# Nanobody mutations on the helix and histidine-rich loop of an IHF-like domain

The surface in question is the end of a helix running into a short loop. The helix offers acidic side chains and a small greasy patch, the loop is crowded with histidines, and a later helix adds a valine and an arginine at the edge. It belongs to an integration host factor-like helix-two-turn-helix domain-containing protein from an Actinomycetota bacterium, and the binder is a nanobody. Nobody has measured binding here: structures and outcomes alike are computed by a prediction model.

Target sequence: MASAPTTRKTRELLLAEASKLRGQISEMLAEIADEKFSLDDLLNRRQDQVLAQIYVVKVLEKFSKIGKVRAREGLDALHIAHKHRFGDLNAEQANVLLREFKQ

Starting nanobody: QVQLVESGGGLVQAGGSLRLSCAASGSTVSNLHFGWYRQAPGKERELVAAISKYRGKTYYADSVKGRFTISRDNAKNTVYLQMNSLKPEDTAVYYCAARRSDSDTDYWGQGTQVTVSS

Here is the predicted structure of the unmutated complex.
């Protein structure tokens, strides 16, 4: 194809995909708040498409044993940005997070 | 603007000790979170030890736990890394880094070479 058309339909499709992703993120965060997953499970799956896009602080704060304040203080102490995406965590960062926030 | 200057690196025999210093200016060390990172040739930079502004809570990588101690001297505006029982695998350039709360940007020192001979 000589060029991809940038039509109103193409823009509408991209906006719909963005809206779908936001909904999937909201649903994932709700499941985390309902204790469907351990932090260890989530860290092992951090590359999963939806989970990978979520900020690390938003994942951590949904755990009732952690909460908003402890999540932020722990990330600061470990030199991990609050808006670091979960899928961008390397193996060492995942390990330090698990050790810091495990019970 | 925060500036960090490391010192204390050098050549040491395995089993020996070194103390690294990170002198800060442009902010008091009590307002910052500090980390010591290291990078060996061909490897990714790794966090070795950290000290939080929140009650001085510390973190250590498993590879150095029990051997390295991070500390803060507010009067000298300096952060230290005491390195005991050094091993050849500890050979790396060591960097001091500082971060303000709720920041995604670290201030970095220039690095100091630590070489541990067998």

Numbering simply runs along each chain as shown, not by an antibody scheme. In the starting model, the binder's three loops cover target residues Glu73 to His82, touching Val96, Arg99 and Glu100 as well. Each design below is compared with the current lead, the best design so far.

1. The first design is H33N/K57L. In the starting binder, His33 in CDR1 packs against target Asp76, while Lys57 in CDR2 forms a salt bridge with target Glu100. The predicted interface of H33N/K57L is likely far better than the starting one, so both mutations are carried forward. Asn33 still packs on Asp76 and now hydrogen-bonds to it; Leu57 swaps the salt bridge for packing on Glu73. Binder Ser101 also gains hydrogen bonds to Asp76 and His82, while Tyr54 loses its contacts with Glu73 and Asp76. A polar, uncharged side chain plausibly suits Asp76, but the pair can't be separated here.

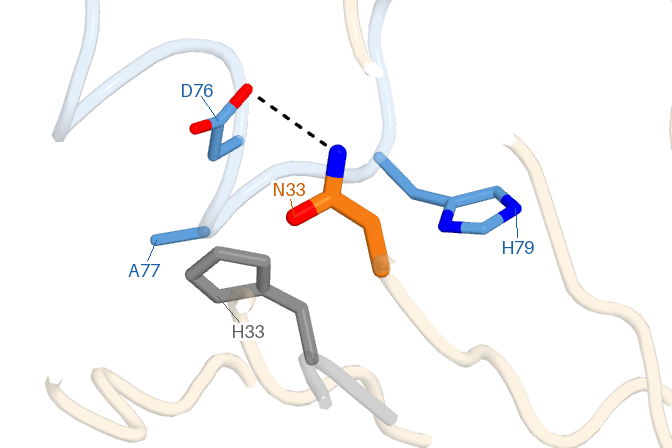
Close-up of H33N, with the old side chain in gray, the new one in orange and target residues Asp76, Ala77 and His79 in blue. These views use one predicted model apiece and draw its polar contacts as dashes; the description keeps to bonds found in a majority of the models.

2. Next comes S52A/S103D. Ser52 in CDR2 packs on target Asp76 and Ala77; Ser103 in CDR3 only just reaches Ala81. With S52A/S103D, the resulting binder is predicted to be a far looser one than the current lead, which stays in place. The model can't settle on a placement, so there are no new contacts to read. Alanine removes a polar group and aspartate adds a charge, but nothing shows which matters more.

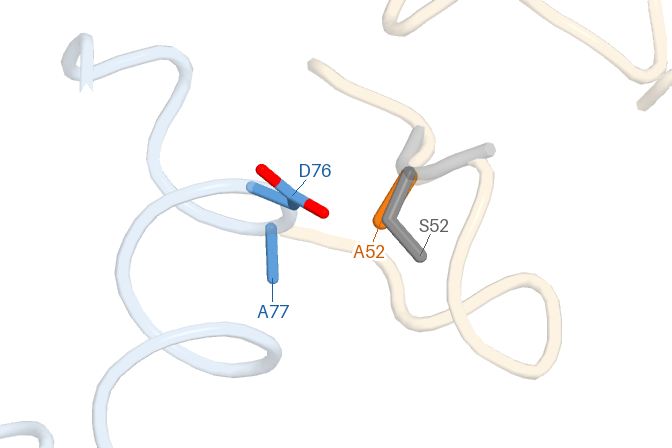
Close-up of S52A, laid onto the earlier design's pose, with target residues Asp76 and Ala77.

3. R99N/S101N changes two CDR3 residues. Binder Arg99 packs on target His79, and Ser101 holds Asp76 and His82 through hydrogen bonds while packing on His82. This variant is predicted to engage the target far less strongly than the current lead, which is kept. The binder moves to another part of the target, where Asn99 hydrogen-bonds to Thr7 and Asn101 sits loosely near Arg11. Asparagine lacks arginine's length and charge, which may weaken the hold on the original site, though Ser101 changed too.

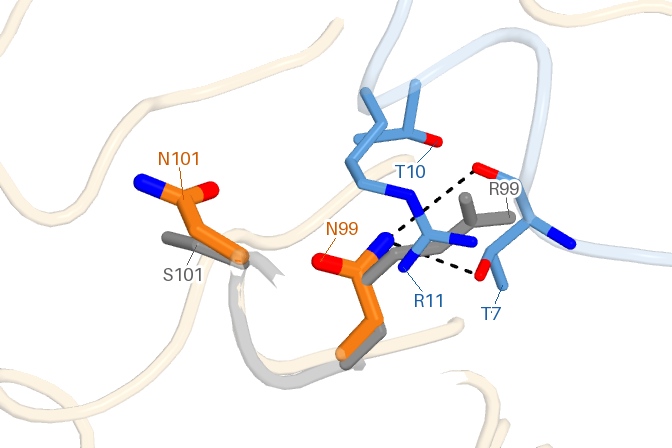
Close-up of R99N/S101N, with the old binder laid onto the new pose, and target residues Thr7, Thr10 and Arg11.

4. R100Y replaces a CDR3 arginine that has no lasting contact with the target. Relative to the current lead, R100Y is predicted to make the interaction stronger, and it is carried forward. Tyr100 makes no lasting contact either. The one gain is next door, where binder Asp102 now packs on target Lys83, a pairing of opposite charges. That may help, but the contacts don't really explain the improvement.

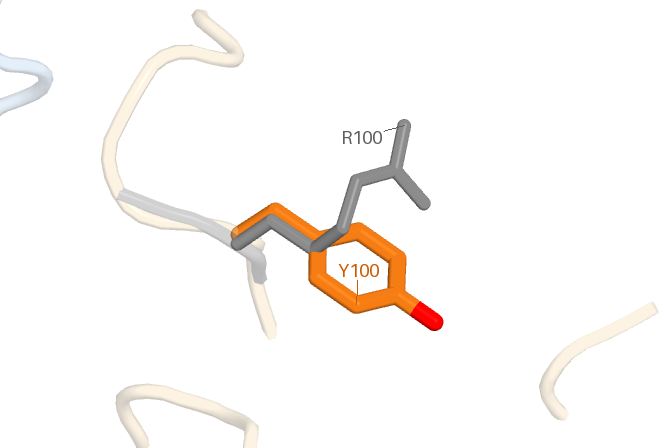
Close-up of R100Y, with no target residue close enough to be drawn.

5. S52K/L57N returns to CDR2. Ser52 packs on target Asp76, and Leu57 packs on Glu73. The predicted interface of S52K/L57N is likely far worse than that of the current lead, which remains. No placement is reliable enough to show new contacts. Lysine is much larger than serine and may not fit at position 52, but Leu57 was altered at the same time.

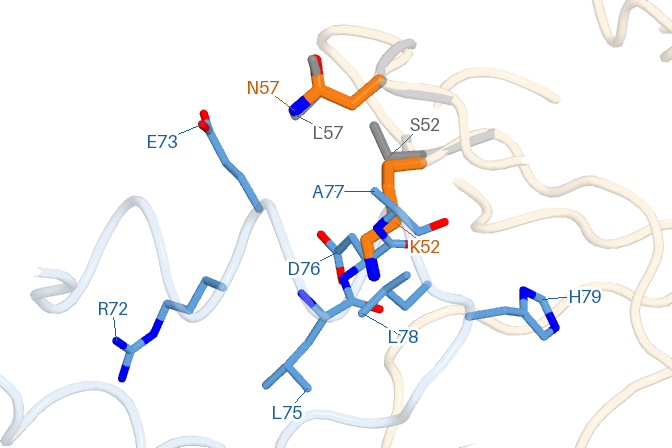
Close-up of S52K/L57N, laid onto the earlier design's pose, with target residues Arg72, Glu73, Leu75, Asp76, Ala77, Leu78 and His79.

6. S101T is a small, single mutation. Ser101 hydrogen-bonds to target Asp76, pairs backbone to backbone with His82 and packs on His82. With S101T, the binder is predicted to be far looser than the current lead, which doesn't change. The modelled placement becomes uncertain. Threonine keeps the hydroxyl and adds only a methyl group, so the likely problem is a lack of spare room.

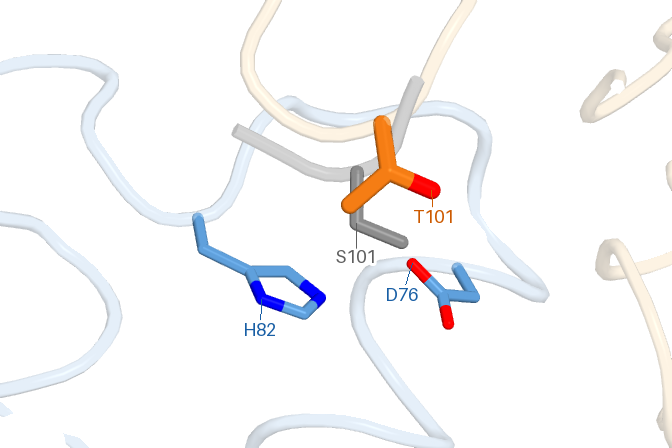
Close-up of S101T, with target residues Asp76 and His82.

7. D104I/D106L swaps two CDR3 acids for greasy residues. Asp104 hydrogen-bonds to and packs on target His84; Asp106 hydrogen-bonds to His79. This variant is predicted to engage the target more strongly than the current lead, and both mutations are carried forward. Ile104 and Leu106 themselves touch the target only lightly. Elsewhere, Asn33 (through its backbone) and Tyr37 gain hydrogen bonds to His79, and binder Arg99 loses one to His79 but packs on Ala81. These shifts may repay the lost polar contacts, though the pair can't be split.

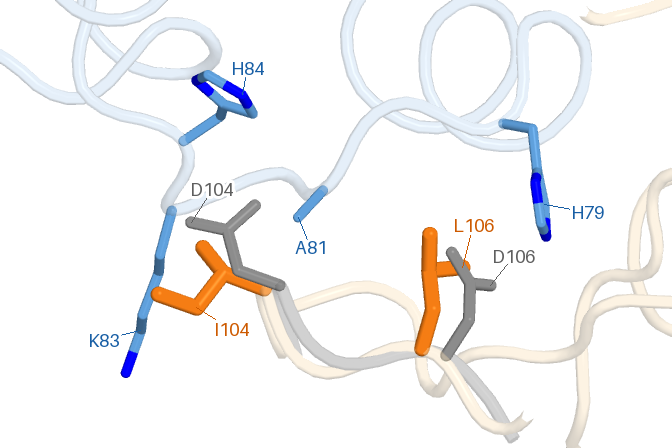
Close-up of D104I/D106L, with target residues His79, Ala81, Lys83 and His84.

8. L57F/A98V enlarges two side chains. Leu57 packs on target Glu73, and Ala98, at the start of CDR3, lightly grazes His79. Relative to the current lead, L57F/A98V is predicted to make the interaction far weaker, so the lead stands. The model finds no dependable placement. Extra bulk is a plausible cause, at either position or both.

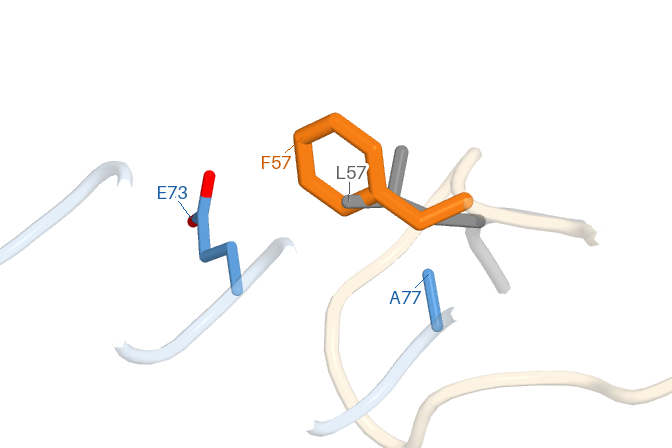
Close-up of L57F, laid onto the earlier design's pose, with target residues Glu73 and Ala77.

9. L57W tests position 57 alone, where leucine packs on target Glu73. The predicted interface of L57W is likely far worse than that of the current lead, which is retained. Trp57 still packs on Glu73, so the listed contact survives and doesn't explain the drop. The size of tryptophan is a reasonable suspect.

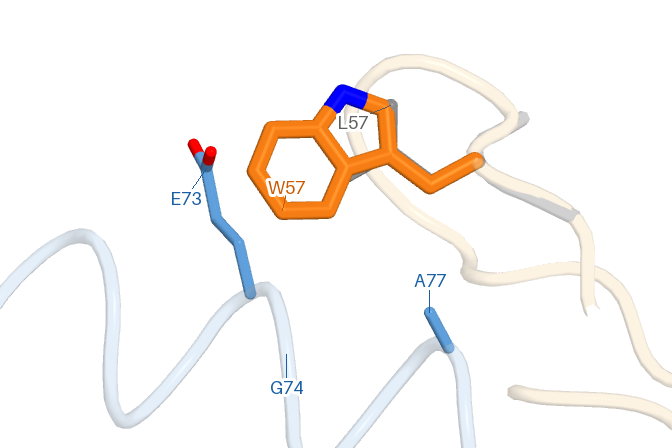
Close-up of L57W, with target residues Glu73, Gly74 and Ala77.

10. S101N/D102L alters neighbors in CDR3. Ser101 bonds to target Asp76 and His82, and Asp102 packs on Lys83. With S101N/D102L, the binder is predicted to be far looser than the current lead, which holds. No trustworthy contacts remain. Asparagine is larger than serine, and leucine gives up a negative charge beside a lysine; either could contribute.

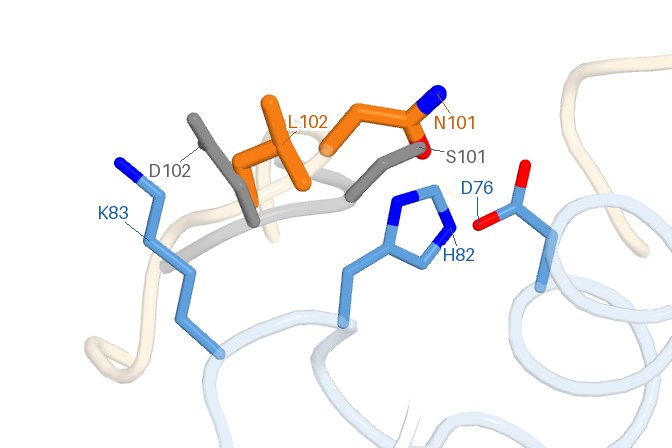
Close-up of S101N/D102L, laid onto the earlier design's pose, with target residues Asp76, His82 and Lys83.

11. G35R/Y59P joins a CDR1 change to a CDR2 change. Gly35 sits lightly against target His79, while Tyr59 packs on Leu78 and Val96. This variant is predicted to engage the target far less strongly than the current lead, which is unchanged. Its placement is unclear. Arginine brings bulk and charge where there was no side chain, and proline removes an aromatic ring from a greasy patch, but the two effects are mixed.

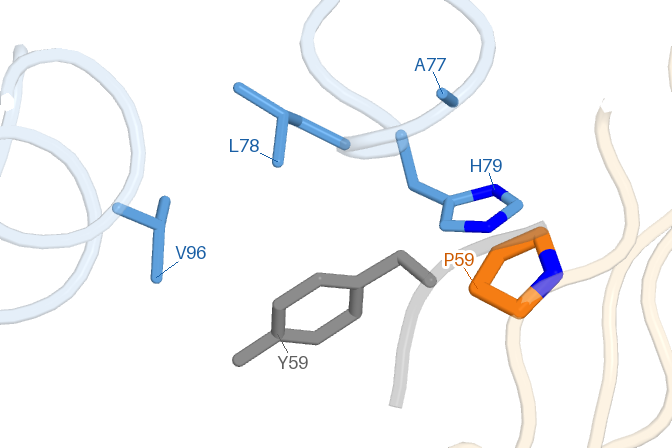
Close-up of Y59P, with target residues Ala77, Leu78, His79 and Val96.

12. A98D changes only the small residue that grazes target His79. Relative to the current lead, A98D is predicted to make the interaction far weaker, and the lead stays. The model gives no firm placement. Aspartate is larger than alanine and charged, and this spot probably tolerates one or both of those poorly.

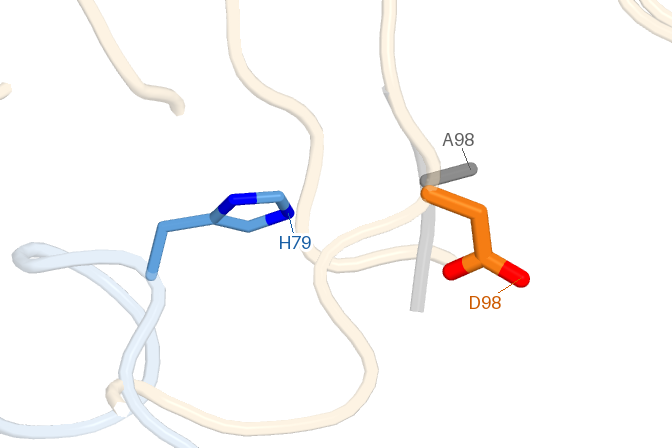
Close-up of A98D, laid onto the earlier design's pose, with target residue His79.

13. R99D reverses the charge at binder position 99. Arg99 uses its side chain to hydrogen-bond to the backbone of target His79, and packs on His79 and Ala81. The predicted interface of R99D is likely far worse than that of the current lead, which is kept. No reliable contacts replace the old ones. Aspartate is shorter and oppositely charged, so it probably can't do arginine's job.

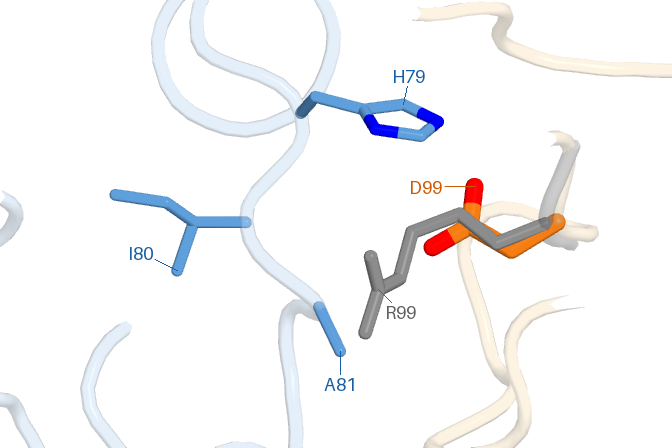
Close-up of R99D, laid onto the earlier design's pose, with target residues His79, Ile80 and Ala81.

14. L57K puts the original lysine back in place of the leucine that packs on target Glu73. With L57K, the binder is predicted to be about as tight as the current lead, so leucine stays. Lys57 packs on Ala77 and regains a salt bridge with Glu100. That charge pairing plausibly offsets the lost packing on Glu73.

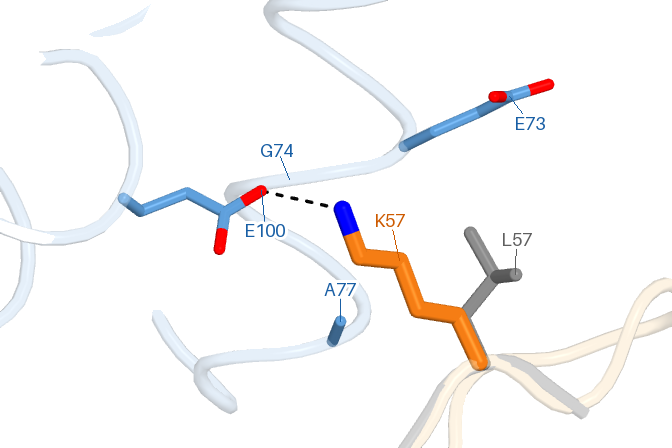
Close-up of L57K, with target residues Glu73, Gly74, Ala77 and Glu100.

15. S101L tries a greasy side chain where serine bonds to target Asp76 and His82. This variant is predicted to engage the target far less strongly than the current lead, which remains. The placement is no longer dependable. Leucine is bigger than serine and can't hydrogen-bond through its side chain, a poor match for an acid.

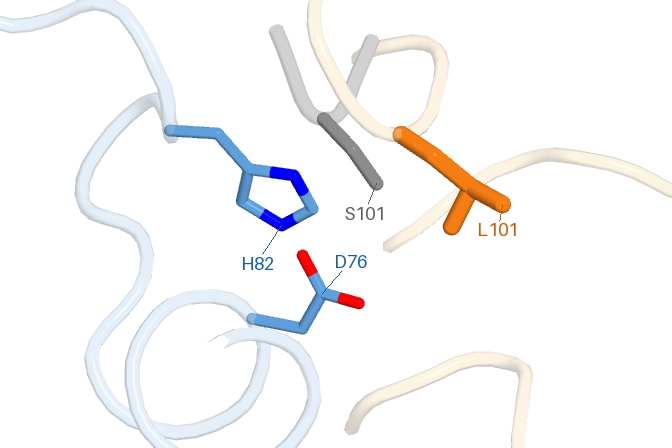
Close-up of S101L, with target residues Asp76 and His82.

16. R99S/S101H changes both CDR3 anchors. Binder Arg99 holds target His79 and packs on Ala81; Ser101 holds Asp76 and His82. Relative to the current lead, R99S/S101H is predicted to make the interaction far weaker, and the lead is unaltered. No clear placement emerges. Serine is too short to replace arginine's reach, and histidine is much larger than serine, so both may contribute.

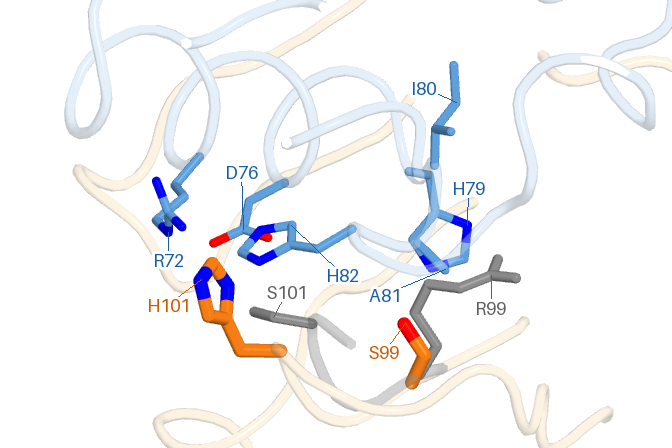
Close-up of R99S/S101H, laid onto the earlier design's pose, with target residues Arg72, Asp76, His79, Ile80, Ala81 and His82.

17. A50T/Y59L alters two CDR2 residues. Ala50 lightly meets target Ala77 and His79, and Tyr59 packs on Leu78 and Val96. The predicted interface of A50T/Y59L is likely far worse than that of the current lead. Thr50 gains a hydrogen bond to the backbone of Ala77 and packs on His79, and Tyr54 packs on Glu73, but Leu59 touches Ala77 and Leu78 only lightly. Losing the aromatic packing probably outweighs those gains, though the mutations weren't tested apart.

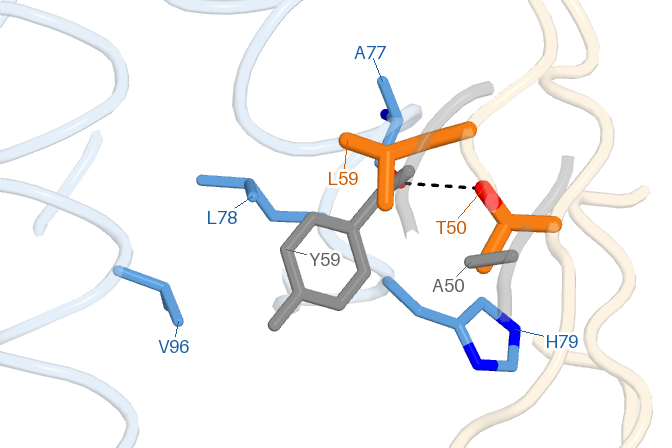
Close-up of A50T/Y59L, with target residues Ala77, Leu78, His79 and Val96.

The best design overall is therefore the lead set by D104I/D106L, which also carries H33N, K57L and R100Y. It is predicted to be far better than the starting nanobody.

Final nanobody: QVQLVESGGGLVQAGGSLRLSCAASGSTVSNLNFGWYRQAPGKERELVAAISKYRGLTYYADSVKGRFTISRDNAKNTVYLQMNSLKPEDTAVYYCAARYSDSITLYWGQGTQVTVSS

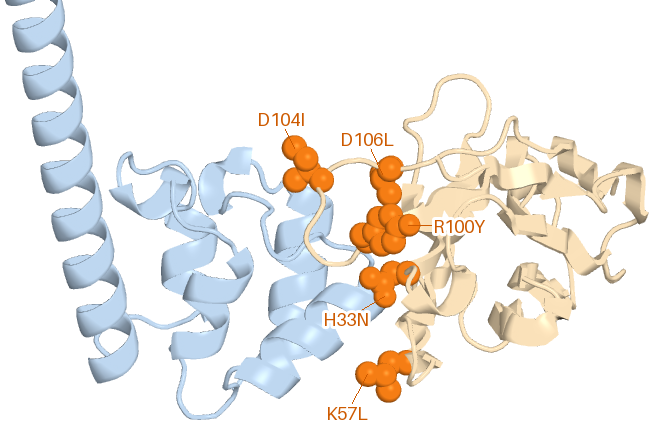
The whole final complex, with the target in pale blue, the binder in pale orange and the side chains that differ from the start as orange spheres.

What does this target want from a binder? The predictions favor a small serine at binder position 101, beside target Asp76 and His82: threonine and leucine each fare far worse alone, and asparagine and histidine do so in pairs. They favor a long, positively charged arginine at 99 to hold His79, since aspartate alone is far worse. Position 98 seems to need something small; aspartate fails there alone, and valine fails alongside another change.

At position 33, asparagine suits Asp76 in the model, although it arrived together with K57L. Position 57 accepts leucine or lysine about equally, but not tryptophan. Tyr59 looks valuable against Leu78 and Val96, and Ser52 against Asp76, yet both were only changed in pairs, so that advice is softer. The gains from R100Y and D104I/D106L came with little direct contact from the new side chains, and are better treated as observations than rules. Above all, the predictions advise against adding bulk or acidic charge where CDR3 sits close to His79 and His82.